Interviewer: How does a binder cover exposed aromatic and methionine side chains when charged loops lie right beside them? That is the problem at this site on an Activator of Hsp90 ATPase homologue 1/2-like C-terminal domain-containing protein from bacteria.

The target sequence is: MSPQAIKVETIIAAPIEKVWQAYTTPEDIVQWNAASDDWHTPSATVDLREGGIFSSRMEAKDGSMGFDFAGTYTRIETNRLIEYEFGGRHARIEFTPATEGVRVRVTFDPEAENSIEMQRGGWQAILDNFKHHVEANTAG

The starting design, a helical minibinder of 86 residues, is: MEKIYTLEDVKELYKKIEELVENSGLDDPKPKLNIGHFLYTVDLFMDWVKENGSLSKEERKRLYEYLERRKKKYEKIIEKWKKKKQ

Designer: It has to bury nonpolar surface while leaving polar groups with partners or access to water. Every structure and binding effect here is predicted, and none is measured. We compare each variant with the baseline, the best design so far.

Interviewer: In the binder's second helix, H37 touches target A35, S36 and I126 and hydrogen-bonds to S36. What does H37I do?

Designer: It brings a large predicted gain and becomes the baseline. Isoleucine gives up the hydrogen bonding but reaches target A34, S36, A125, I126 and N129. A branched hydrocarbon probably fits better between this loop and helix than a polar ring does.

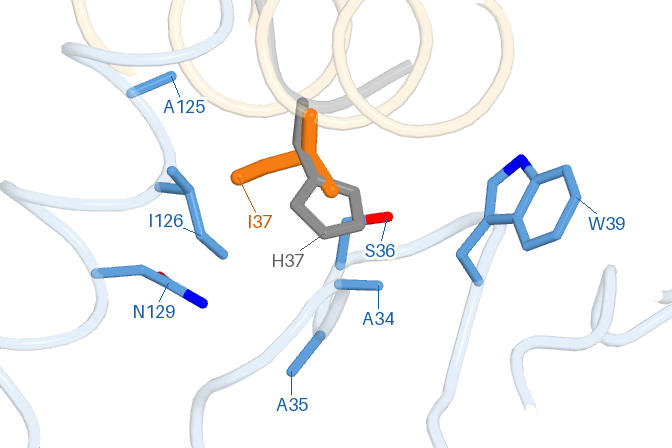
H37I, with the old side chain gray, the new one orange, and target residues including A34, S36, A125 and I126 blue. Here and below, any dashes link polar atoms that lie close in one sampled model; only those that persist from model to model count as bonds in the text.

Interviewer: Binder V42 has no consistent contact with the target. What about V42M?

Designer: Another large predicted gain, and the mutation is carried forward. Methionine reaches target W39, so its longer, flexible side chain likely covers aromatic surface that valine cannot.

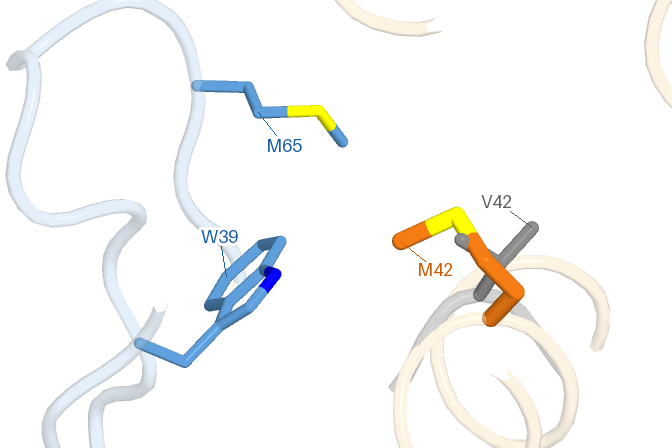
V42M beside target W39 and M65.

Interviewer: In the binder's third helix, L63 rests against target M65. How does L63S fare?

Designer: Predicted binding is about the same, so the baseline stays. Serine only grazes M65, which suggests that leucine's contact contributes little.

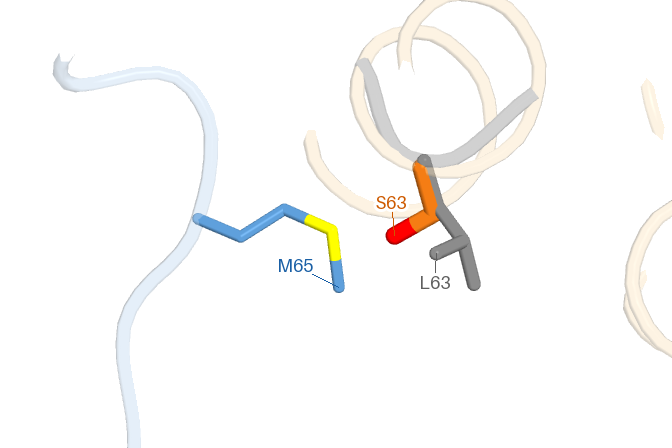
L63S beside target M65.

Interviewer: And L63R, replacing that same leucine against target M65?

Designer: That gives a predicted loss and is dropped. Arginine still touches M65, and binder R69 adds a hydrogen bond to target S64, so the contacts don't explain it. Placing a charge against nonpolar surface may carry a cost.

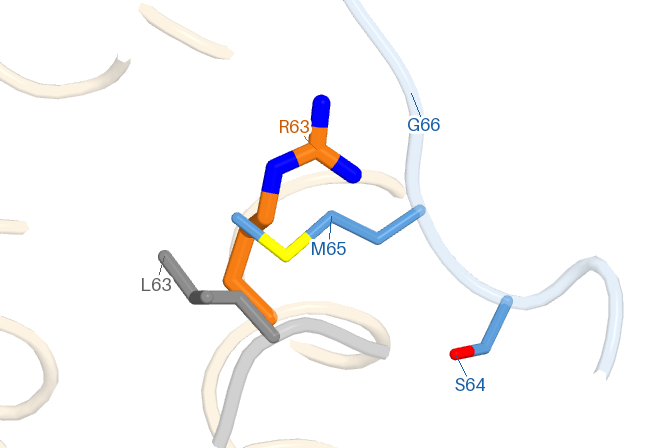
L63R with target S64, M65 and G66.

Interviewer: Take E22W/L33T/K50S/Y66N. On the target side, the old glutamate touches M118, the leucine meets A125, and the lysine pairs with E111. The tyrosine hydrogen-bonds to target D38 and W39 and lies against M65.

Designer: The predicted loss is large, and none of these is kept. Tryptophan covers target E117 and M118, but threonine scarcely reaches A125 and serine loses the salt bridge. Asparagine bonds to target D62 and S64 instead, while binder M42 also loses target W39. Uncovering W39 is a plausible cause, though no mutation is isolated.

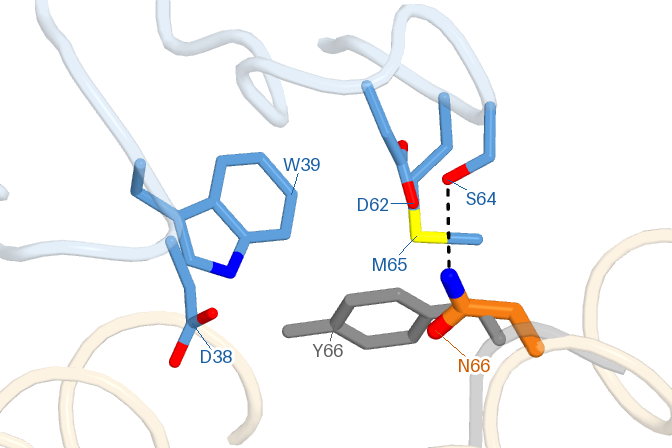
Y66N among target D38, W39, D62, S64 and M65.

Interviewer: What of M46F/D47T/L63S/Y66H? Binder M46 has no lasting contact, while D47 touches target G87 and pairs with R89. The leucine sits on target M65, and the tyrosine on D38, W39 and M65.

Designer: Together they yield a predicted gain, and all four enter the baseline. Phenylalanine makes no regular contact either. Threonine keeps target G87 and hydrogen-bonds to R89, and serine touches M65. Histidine stays against target W39 and M65, hydrogen-bonding to W39 and S64. Binder F38 also meets target W39, although the salt bridges to target D37 disappear. Better enclosure of W39 may help, but the credit belongs to the set.

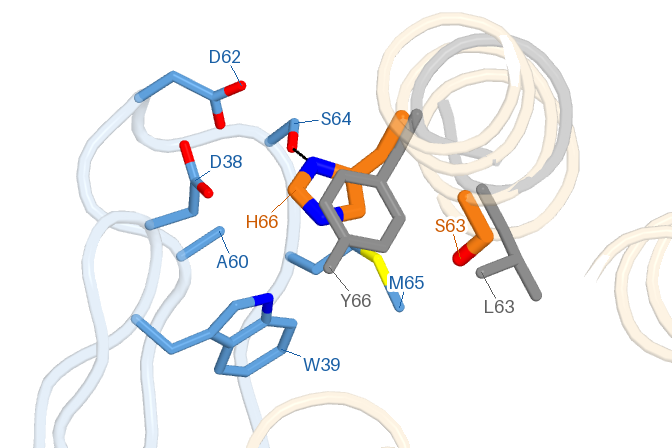
Y66H/L63S with target residues including D38, W39, S64 and M65.

Interviewer: In the binder's first helix, E18 lies against target N114 and M118. What happens with E18T?

Designer: The prediction hardly moves, and glutamate stays. Threonine retains only M118, so this position's contact with N114 seems dispensable.

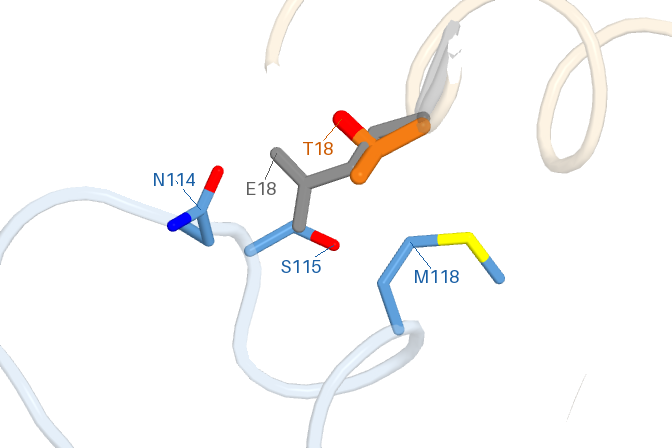
E18T near target N114, S115 and M118.

Interviewer: Consider E18K/F38Y/F45L/K73R. Besides that glutamate, it replaces binder F38 on target W39, binder F45 on target M65 and F67, and a lysine paired with target D38.

Designer: This variant shows a predicted loss and is set aside. The new lysine hydrogen-bonds to target N114, tyrosine touches D38 and W39, and arginine pairs with D37. Leucine keeps target F67 but loses M65, and binder Y14 and V21 lose their contacts with target N114 and M118. Thinner packing could be responsible, though the four effects cannot be separated.

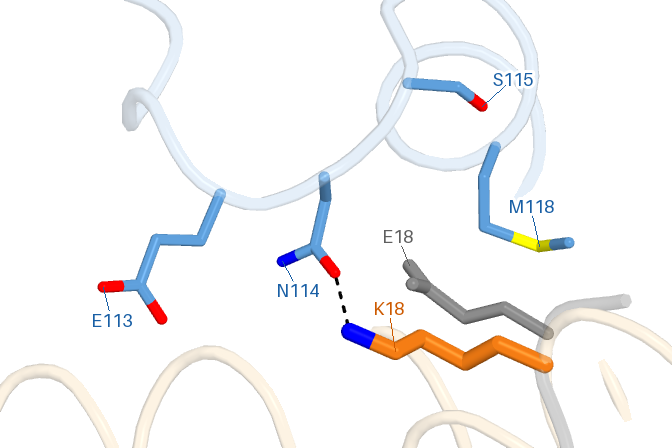
E18K near target E113, N114, S115 and M118.

Interviewer: How about N34Y/T41I/E51A/R70M? The asparagine bonds to target D37's backbone, and the threonine touches A34, W39 and F67. The glutamate meets target G87, and the arginine pairs with D38.

Designer: There is no clear predicted change, so the baseline holds. Tyrosine lies on target S36 and D37, isoleucine keeps threonine's partners, alanine just brushes G87, and methionine touches D38 without a salt bridge. Those polar interactions may be modest, or gains and losses may cancel.

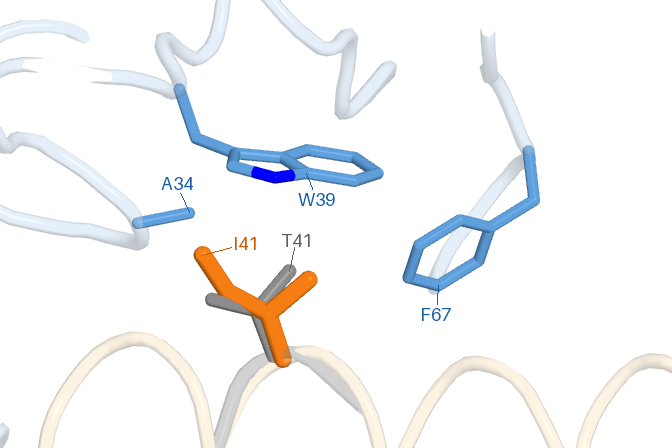
T41I with target A34, W39 and F67.

Interviewer: Binder T47 touches target G87 and hydrogen-bonds to R89. What does T47S change?

Designer: Predicted binding stays level, and threonine is retained. Serine loses the G87 contact but keeps the bond to R89, suggesting that threonine's methyl group adds little.

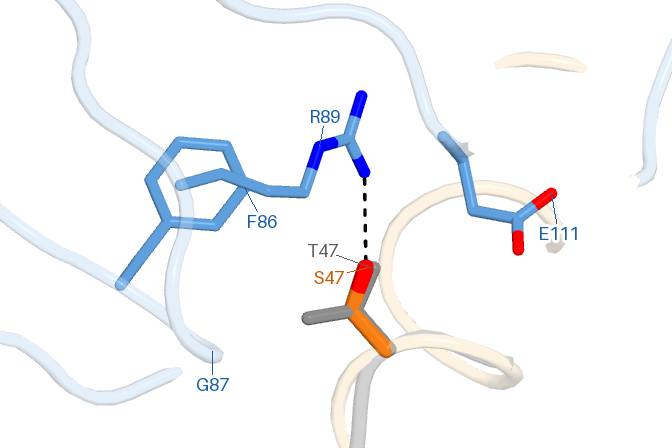
T47S with target F86, G87, R89 and E111.

Interviewer: And W48Y, where the binder's tryptophan leans on target F67?

Designer: It is neutral in the prediction and isn't adopted. Tyrosine also meets F67, so a smaller aromatic ring apparently suffices.

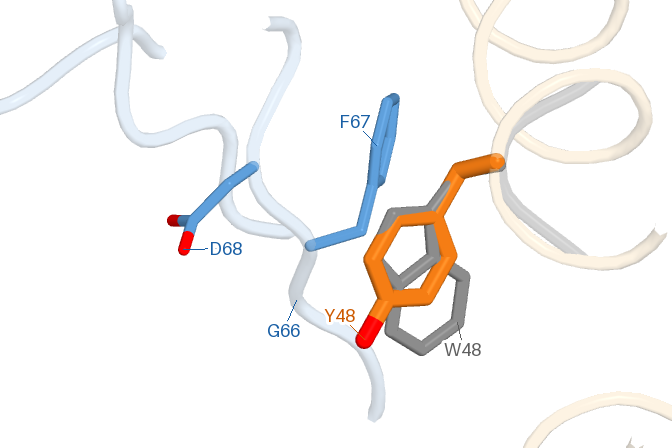
W48Y beside target G66, F67 and D68.

Interviewer: Now G36Q/F45Y/T47L/R69F. The glycine skims target G121, G122 and A125, and the phenylalanine covers M65 and F67. The threonine engages target G87 and R89, and the arginine pairs with D62.

Designer: A large predicted loss results, leaving the baseline in place. Glutamine presses on target G121, and tyrosine keeps M65 and F67. Leucine touches target F86 and G87 but cannot hydrogen-bond to R89, and the new phenylalanine loses D62. Binder I37 also slips off target A35 and I126. Lost polar partners or crowding where glycine sat could each contribute, but neither is tested alone.

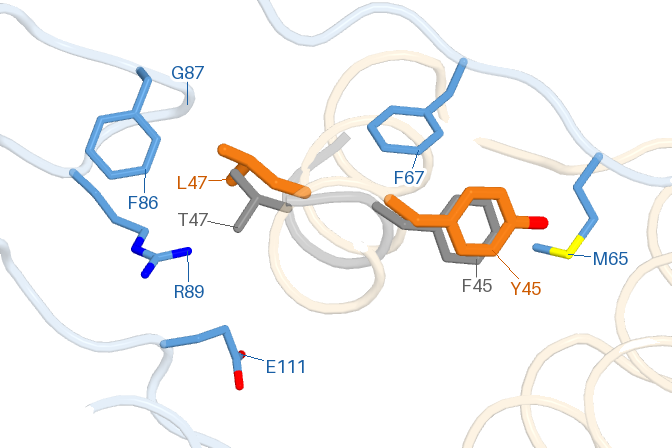
T47L/F45Y with target residues including M65, F67, F86 and R89.

Interviewer: Binder R62 touches target S64. What comes of R62Y?

Designer: Neither a gain nor a loss is predicted, and arginine remains. Tyrosine touches S64 too, so this contact probably doesn't depend on charge.

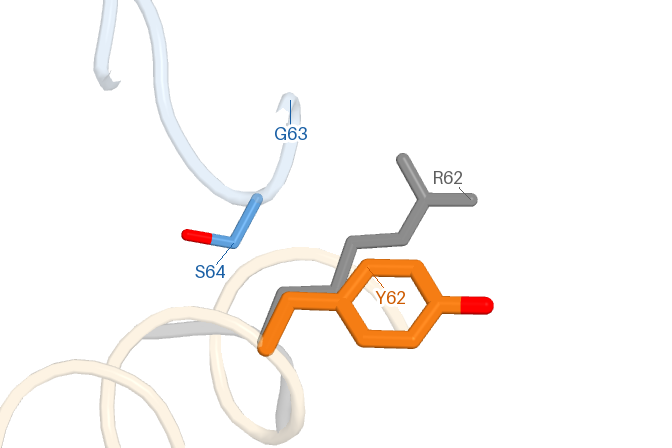
R62Y beside target G63 and S64.

Interviewer: Binder R70 lies against target D38 and forms a salt bridge with it. How does R70K compare?

Designer: The two are about even in predicted binding, so the baseline is unchanged. Lysine preserves both interactions, and either positive side chain seems to suit this acidic loop.

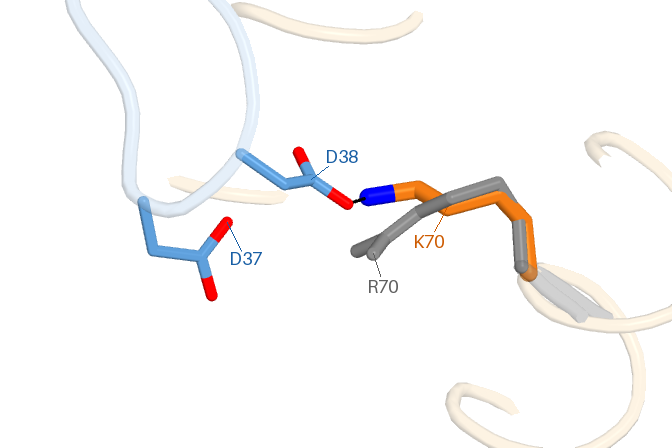
R70K near target D37 and D38.

Interviewer: Binder S63 sits against target M65. What about S63V?

Designer: It makes little predicted difference, and serine stays. Valine touches M65, while binder R62 loses target S64. As with leucine, extra hydrocarbon here appears to offer no advantage.

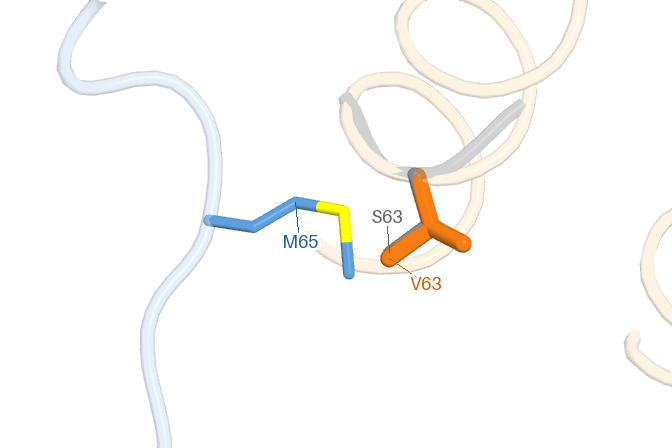
S63V beside target M65.

Interviewer: And N34D/S63T/R70K/K71Y? The asparagine bonds to target D37's backbone, the serine touches M65, and the arginine pairs with D38. Binder K71 has no regular partner on the target.

Designer: Predicted binding is essentially unchanged, and the set isn't kept. Threonine and the new lysine preserve the old contacts, and tyrosine finds none. Aspartate loses the hydrogen bond and sits near the like charge of target D37. Water may screen that repulsion, or the other mutations may offset it.

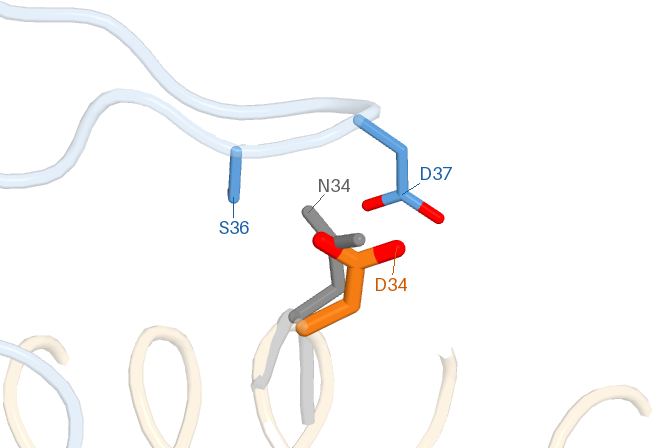
N34D near target S36 and D37.

Interviewer: Which design comes out best overall?

Designer: The one carrying H37I/V42M/M46F/D47T/L63S/Y66H, with a large predicted gain over the start and a confidently modelled interface.

Its sequence is: MEKIYTLEDVKELYKKIEELVENSGLDDPKPKLNIGIFLYTMDLFFTWVKENGSLSKEERKRSYEHLERRKKKYEKIIEKWKKKKQ

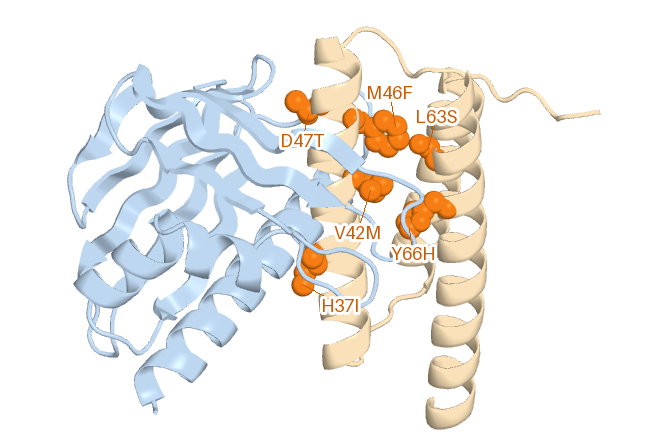
The whole final complex, with the target pale blue, the binder pale orange, and side chains that differ from the start as orange spheres.

Interviewer: So what does this target want from a binder?

Designer: The predictions favor a largely nonpolar face on the second helix. The clearest evidence is for binder I37, a branched side chain between target A34 and I126, and binder M42, long enough to reach target W39. Binder Y40, L44 and F45 extend that face over target W123, F69, F67 and M65, though their contributions aren't isolated. Tryptophan or tyrosine serves at binder position 48.

Around that face, the predictions favor polar partners: a small hydroxyl side chain at binder position 47 for target R89, and a hydrogen-bonding ring at 66 for target W39. Positive residues at binder positions 50, 69 and 70 meet target E111, D62 and D38, while binder positions 18, 34, 62 and 63 tolerate some variety.

They disfavor arginine at binder position 63. With less certainty, because those mutations come in groups, they also argue against shrinking the binder's rings at 45 and 66, adding bulk at 36, or removing the polar partners at 47, 50 and 69.